The target is a small bacterial protein containing a DUF4250 domain, and the binder is a nanobody (VHH).

Target sequence: MAFENLSKMDPYILLSMVNMKLRDFDDHDLDSFCATYEINREELEKKLKDAGFEYDPETNQFKYNSL

Starting nanobody: QVQLVESGGGLVQPGGSLRLSCAASGSIIRESLVGWYRQAPGKQRELVAHIFINGNTEYADSVKGRFTISRDNAKNTVYLQMNSLKPEDTAVYYCNERRLLYDDGVYGYTPESESWGQGTQVTVSS

The predicted pose of the binder on its target:
Amino acid sequence: MAFENLSKMDPYILLSMVNMKLRDFDDHDLDSFCATYEINREELEKKLKDAGFEYDPETNQFKYNSL
Amino acid sequence: QVQLVESGGGLVQPGGSLRLSCAASGSIIRESLVGWYRQAPGKQRELVAHIFINGNTEYADSVKGRFTISRDNAKNTVYLQMNSLKPEDTAVYYCNERRLLYDDGVYGYTPESESWGQGTQVTVSS
């Protein structure tokens, strides 16, 4: 329900929602997270990367990568 | 305390141009997600344009090709260049800054990390 229309979501809200759910998810594994919430991983990562955020497996969060 | 000050609004004829500015103090615009929103009388506030941390931009379909958002990090300011203005663009335009925070184990945006400017009126009248 919360992630049905990724393409239409505000990326700032999407970032916060996904990171909040990742914080509470038992596994630090993005594939398992996406399977559980029925999210297309490639679509999620593309949406957030276009806004400047990439998944960091060390913290299990999408984060801003500055150069 | 974060403050966003918009300027550059005014009255313009259809087909004209305006450049809006959003000068930030108390925050670093390069480290924020910044957007322009607008609200016409009797309507909900709607997104016009975003500029993301990485410099990528996003536009509402109704303004694509006519409006350009840009950022000047040295002046801590975001601009909205509005060309080919139409009566439908008449609205109060608001600058929005969303600072990203790490709080309670979550990297993201919260309502407390959001700031709005006072708004600047744009009127497009034939």

The site combines a helical stretch of the target, from Tyr12 to Arg23, with the turn around Asp50 and Ala51 and the strands bearing Phe53 and Gln61 to Tyr64. Numbering runs sequentially along each chain, without an antibody scheme. Every structure and binding outcome here is predicted, not measured. Each round makes replacements in the working design, the best nanobody so far, and is judged against it.

Round 1 makes Asp104→Leu + Gly105→Ala in CDR3. Asp104 has a salt bridge and a backbone hydrogen bond to target Arg23, while Gly105 grazes target Arg23 and Gln61. Carrying both replacements, the nanobody is predicted to bind less well. No reliable pose emerges. Leucine cannot pair with arginine's charge and alanine restricts the backbone, but either could be responsible.

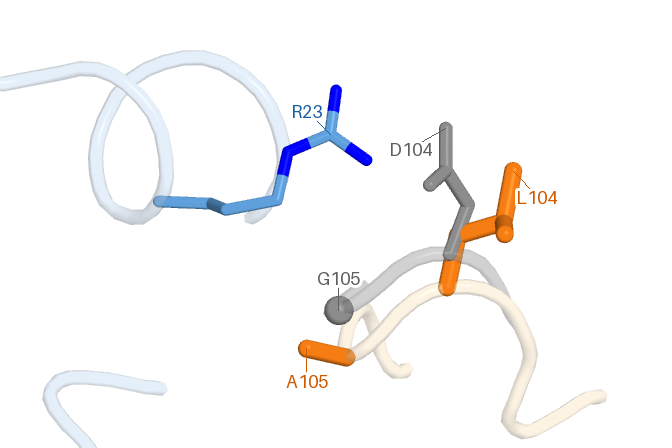
Asp104→Leu + Gly105→Ala beside target Arg23, with old side chains gray, new ones orange and target residues blue. The close-ups each come from a single predicted structure, whose polar contacts are dashed; the text counts only contacts that most of the models share.

Round 2 makes Asn54→Asp in CDR2, where the asparagine rests on target Gly52. With aspartate present, the modelled hold loosens sharply. The complex has no dependable pose. Aspartate keeps the shape but trades a hydrogen-bond donor for a negative charge, probably a poor match for the target's nearby backbone carbonyls and Asp50.

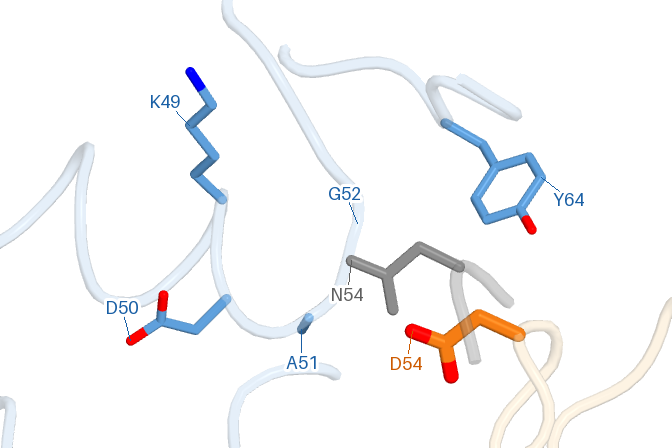
Asn54→Asp with the target stretch from Lys49 to Gly52.

Round 3 makes Asn54→Gln + Tyr107→Phe. Asn54 lies against target Gly52, and Tyr107 packs on target Lys63 and forms backbone hydrogen bonds with target Asn19 and Gln61. The call for this pair is that predicted binding is down. The nanobody cannot be placed with confidence, so the longer amide and the missing hydroxyl both remain suspects.

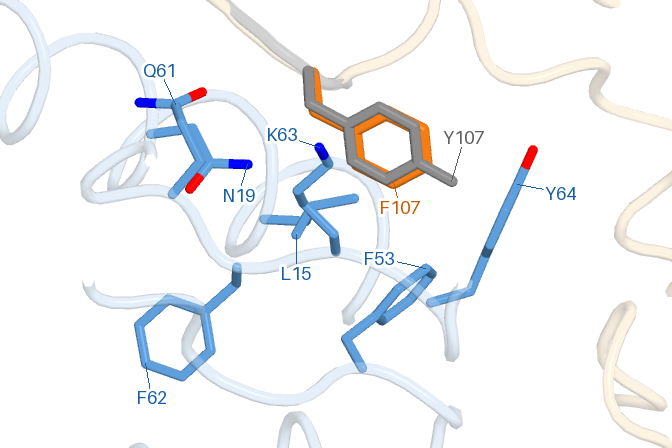
Tyr107→Phe among target Asn19, Gln61, Lys63 and Tyr64.

Round 4 makes Tyr109→Phe in CDR3, at a residue with a backbone hydrogen bond to target Ser16. This is expected to leave binding about as it is, and it is not kept. Phe109 retains the bond and packs on target Tyr12, Leu15 and Phe53, while the nanobody's Tyr107 gains contact with target Tyr64. The hydroxyl appears dispensable.

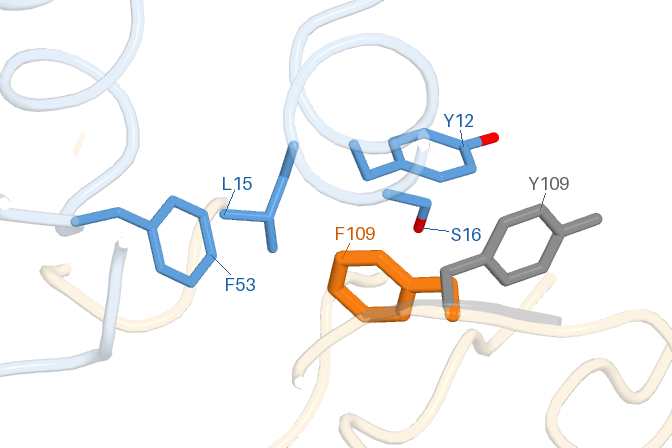
Tyr109→Phe with target Tyr12, Leu15, Ser16 and Phe53.

Round 5 makes Phe52→Ile in CDR2, removing a ring that sits on target Pro11, Tyr12 and Ala51. If it is applied, computed binding stays roughly flat, so the working design stands. Isoleucine reaches only target Ala51, which suggests that the ring's wider contacts contribute little.

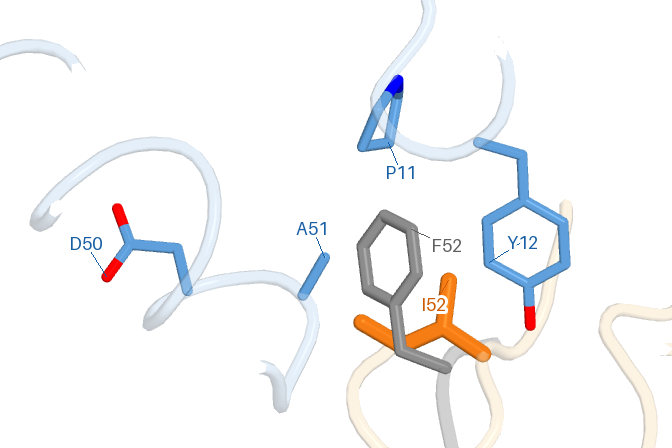
Phe52→Ile near target Pro11, Tyr12 and Ala51.

Round 6 makes Ile53→Val + Tyr109→Asp. Ile53 packs against target Phe53 and Tyr64, and Tyr109 has its backbone bond to target Ser16. Swapping these in leaves a much weaker predicted binder. There is no trustworthy pose. Valine shortens a hydrophobic contact and aspartate brings charge to a largely nonpolar patch, though their effects cannot be separated.

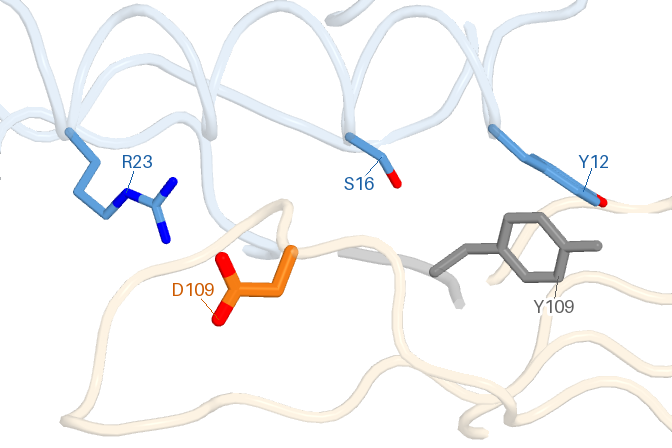
Tyr109→Asp laid onto the earlier design's pose, with target Tyr12, Ser16 and Arg23.

Round 7 makes Gly105→Pro, at the CDR3 glycine that brushes target Arg23 and Gln61. Carrying proline, the nanobody is severely impaired in predicted binding. No convincing pose remains. Proline limits backbone angles and has no amide hydrogen, so it may distort the loop that presents the neighboring contact residues.

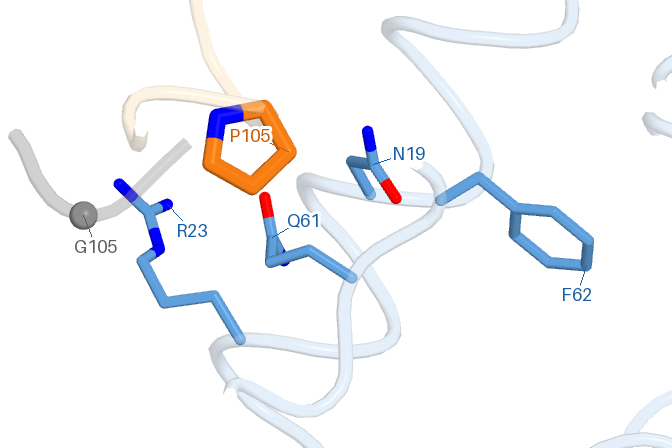
Gly105→Pro overlaid on the earlier design's pose, with target Asn19, Arg23 and Gln61.

Round 8 makes Ile51→Thr, at a CDR2 position with no steady target contact. With threonine present, the modelled hold is about the same, and the replacement is set aside. Threonine also stays clear of the target, which probably explains the indifference.

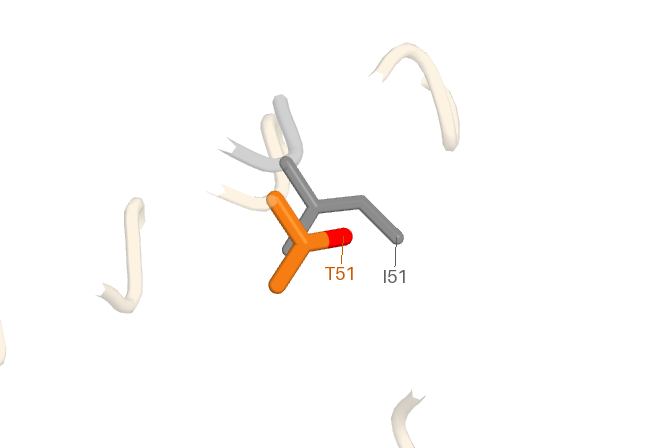
Ile51→Thr, with no target residue close enough to draw.

Round 9 makes Leu100→Tyr in CDR3, where leucine packs on target Phe53. Here the prediction is that binding is up, and Tyr100 joins the working design. It lies against target Leu15, Phe53 and Tyr64 and hydrogen-bonds to the Tyr64 backbone. The nanobody's Tyr109 also gains packing on target Leu15. Tyrosine seems to suit a hydrophobic patch with exposed backbone at its edge, offering a ring to one and a hydroxyl to the other.

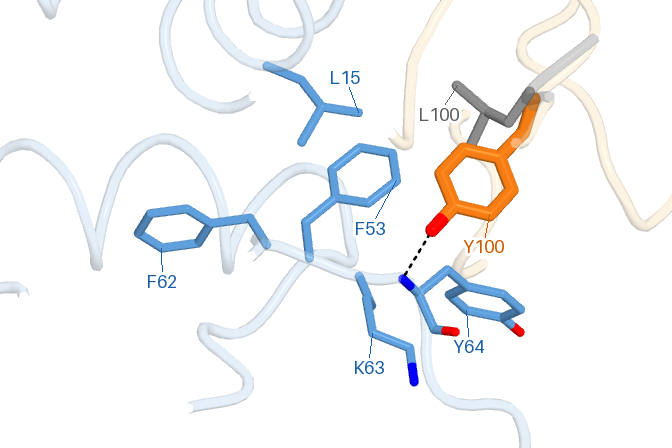
Leu100→Tyr with target Leu15, Phe53 and Tyr64.

Round 10 makes Val106→Ser + Tyr109→His. Val106 packs on target Asn19, Met20 and Arg23. Tyr109 now covers target Tyr12, Leu15 and Phe53 as well as bonding to Ser16. The pair is expected to weaken binding greatly. The model finds no secure pose. Both replacements put more polar side chains at packing positions, a plausible cause that this round cannot assign to either.

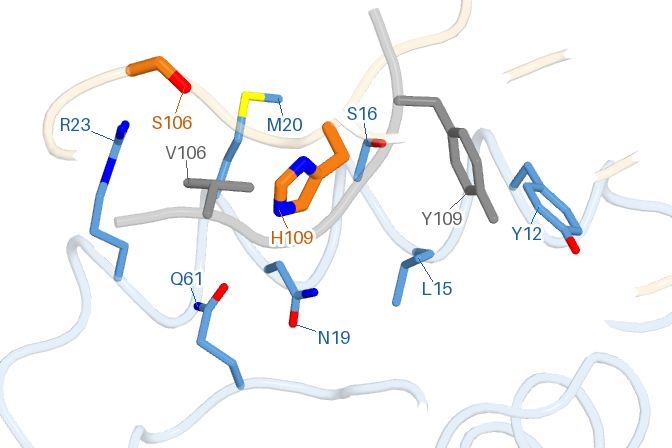
Val106→Ser + Tyr109→His laid onto the earlier design's pose, with target Tyr12, Leu15, Asn19, Met20 and Arg23.

Round 11 makes Phe52→Gly + Tyr109→Phe. Phe52 contacts target Pro11, Tyr12 and Ala51, while Tyr109 contacts target Tyr12, Leu15, Phe53 and Ser16. If both are applied, predicted binding goes up, and both are carried forward. The new glycine only skims target Tyr12. Phe109 keeps the packing, although its bond to target Ser16 is absent in this model, as is a backbone bond from the nanobody's Ile53 to target Tyr12. These contacts do not explain the gain. Tyr109→Phe alone is neutral in round 4, but that design lacks Tyr100, so the credit stays unassigned.

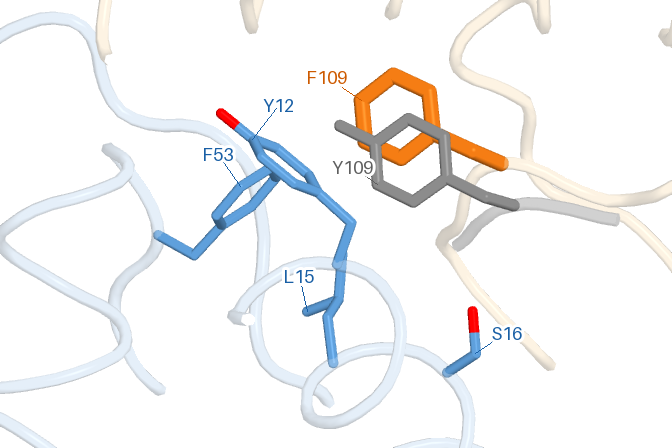
Tyr109→Phe against target Tyr12, Leu15, Ser16 and Phe53.

Round 12 makes Gly108→Ala in CDR3, where glycine has only a glancing contact with target Leu15. Swapping in alanine leaves an about equally good predicted binder, and it is not adopted. The methyl group meets target Ser16, and the nanobody's Gly105 gains a backbone hydrogen bond to target Gln61. These additions are apparently too small to matter.

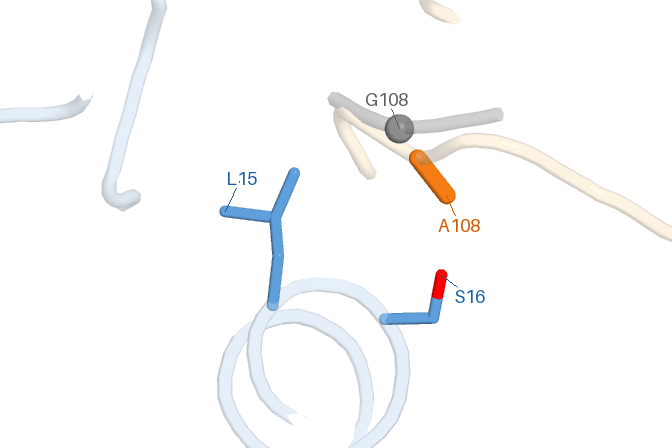
Gly108→Ala beside target Leu15 and Ser16.

Round 13 makes Ile28→Asp + Glu31→Tyr in CDR1, where neither residue touches the target steadily. Carrying the pair, the nanobody is improved in predicted binding and becomes the working design. Asp28 stays off the target, and Tyr31 just reaches target Tyr64. An aromatic contact at the rim may help, but so light a touch hardly explains the result, and neither replacement is tested alone.

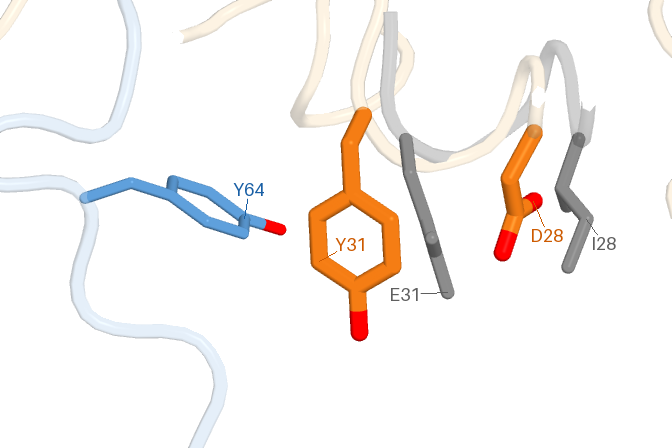
Ile28→Asp + Glu31→Tyr with target Tyr64.

Round 14 makes Phe109→His. In the working design, Phe109 packs on target Tyr12, Leu15 and Phe53 and again shows the backbone bond to Ser16. With histidine present, the computed hold loosens drastically. No reliable pose is found. Since tyrosine and phenylalanine both serve here, the patch probably needs a larger, less polar ring than histidine's. This also fits rounds 6 and 10.

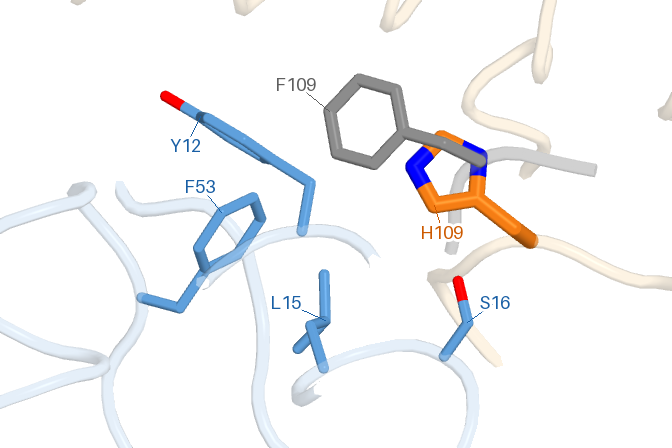
Phe109→His with target Tyr12, Leu15, Ser16 and Phe53.

Round 15 makes Asp104→Gln, at the residue tied to target Arg23 by a salt bridge and a backbone hydrogen bond. The call is that predicted binding is essentially flat, and aspartate stays. Glutamine gives up the salt bridge but keeps the backbone bond. The charge therefore seems optional, and its loss alone is unlikely to explain round 1.

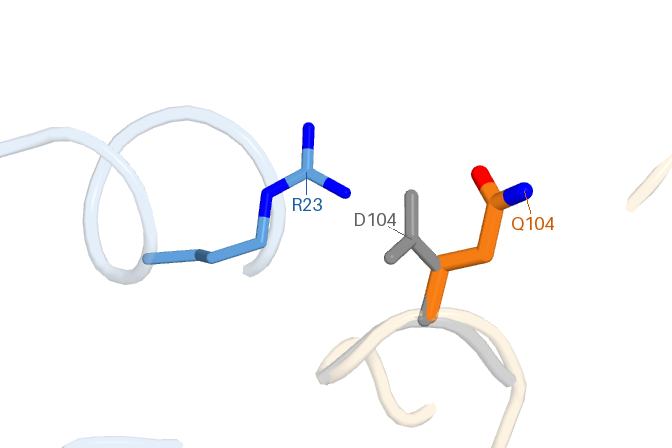
Asp104→Gln next to target Arg23.

Round 16 makes Asn56→Trp + Tyr107→Asp. Asn56, in CDR2, hydrogen-bonds to the backbone of target Asp50. Tyr107 packs on target Gln61 and Lys63 and has backbone bonds to target Asn19 and Gln61. The combination is expected to weaken binding heavily. It yields no dependable pose. Tryptophan puts bulk in place of a small polar contact and aspartate removes a packing ring, and either might be enough.

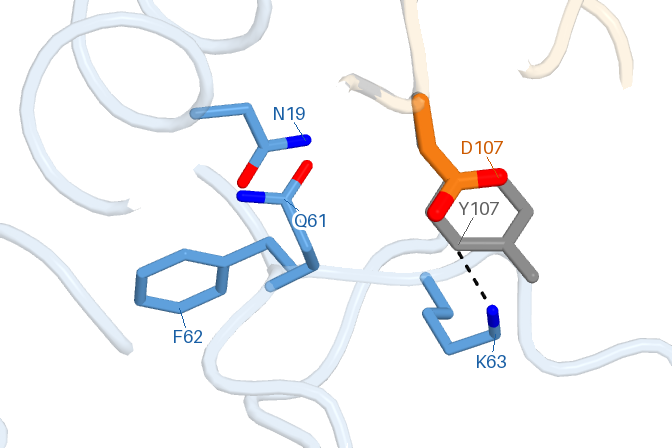
Tyr107→Asp with target Asn19, Gln61 and Lys63.

Round 17 makes Gly52→Lys in the nanobody, whose glycine lightly touches target Tyr12. If it is applied, predicted binding goes down steeply. Lysine packs on target Tyr12, but the nanobody's His50 loses its own contact with that ring, and Asn54 loses its packing and hydrogen bond with target Ala51. Phenylalanine and isoleucine fit here in earlier designs, so size alone is an unlikely cause. A long, charged side chain may unsettle the seating of CDR2.

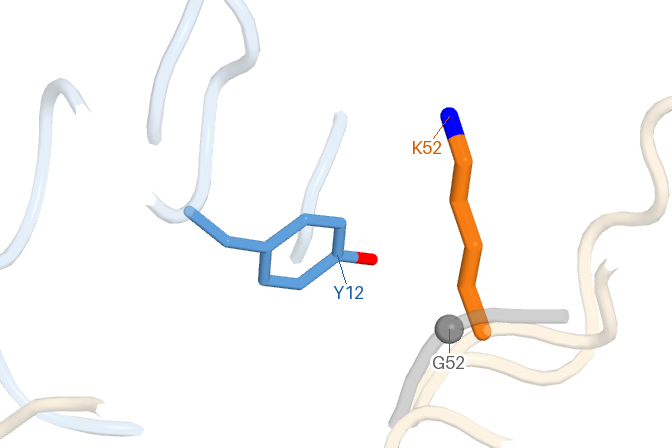
Gly52→Lys beside target Tyr12.

Round 18 makes Gly108→Phe, where glycine now grazes target Leu15 and Ser16. Swapping in phenylalanine leaves a stronger predicted binder, and it is kept. The ring packs on target Ser16. Elsewhere, the nanobody's Arg98 regains its starting salt bridge with target Asp10, while His50 loses contact with target Tyr12. Alanine reaches the same serine without benefit, so the gain may come from the ring's broader surface or a shift in the loop.

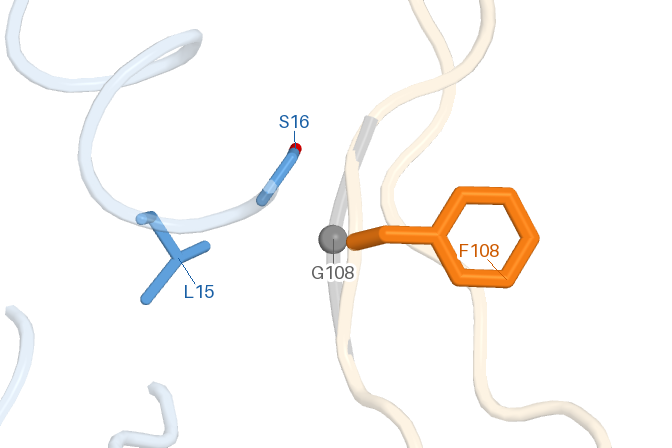
Gly108→Phe with target Leu15 and Ser16.

The best design overall carries Ile28→Asp + Glu31→Tyr + Phe52→Gly + Leu100→Tyr + Gly108→Phe + Tyr109→Phe. It is predicted to bind far better than the starting nanobody, with a confidently modelled interface.

Final nanobody: QVQLVESGGGLVQPGGSLRLSCAASGSDIRYSLVGWYRQAPGKQRELVAHIGINGNTEYADSVKGRFTISRDNAKNTVYLQMNSLKPEDTAVYYCNERRYLYDDGVYFFTPESESWGQGTQVTVSS

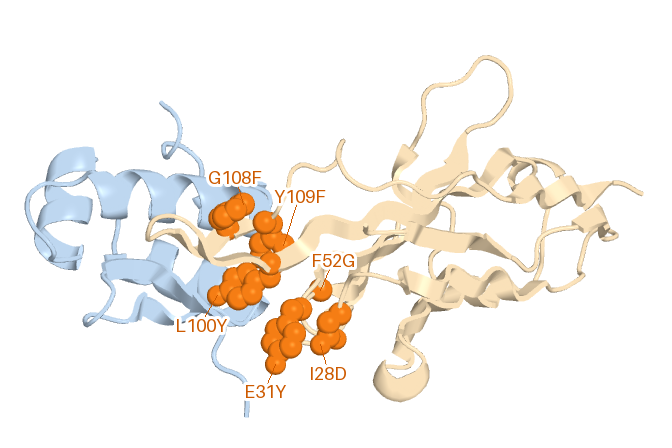
The whole final complex, with the target pale blue, the nanobody pale orange and side chains that differ from the start as orange spheres.

For this target, the predictions favor aromatic CDR3 side chains over the patch formed by target Tyr12, Leu15, Phe53 and Tyr64. On the nanobody, that means tyrosine at 100, phenylalanine or tyrosine at 109, and phenylalanine at 108 against neighboring target Ser16. The nanobody's Tyr31, Leu33 and Ile53 add packing around the patch. Val106 and Tyr107 extend the interface toward target Asn19, Met20, Arg23, Gln61 and Lys63, though neither is varied alone.

At the polar edges, the modelled interface uses the small amides of nanobody Asn54 and Asn56 against the backbone around target Asp50, and nanobody Arg98 against target Asp10. Facing target Arg23, position 104 accepts aspartate or glutamine. The predictions also favor keeping glycine at nanobody position 105 and an uncharged residue at 52. They argue most clearly against lysine at 52, aspartate at 54, proline at 105 and histidine at 109, each of which sharply lowers computed binding by itself.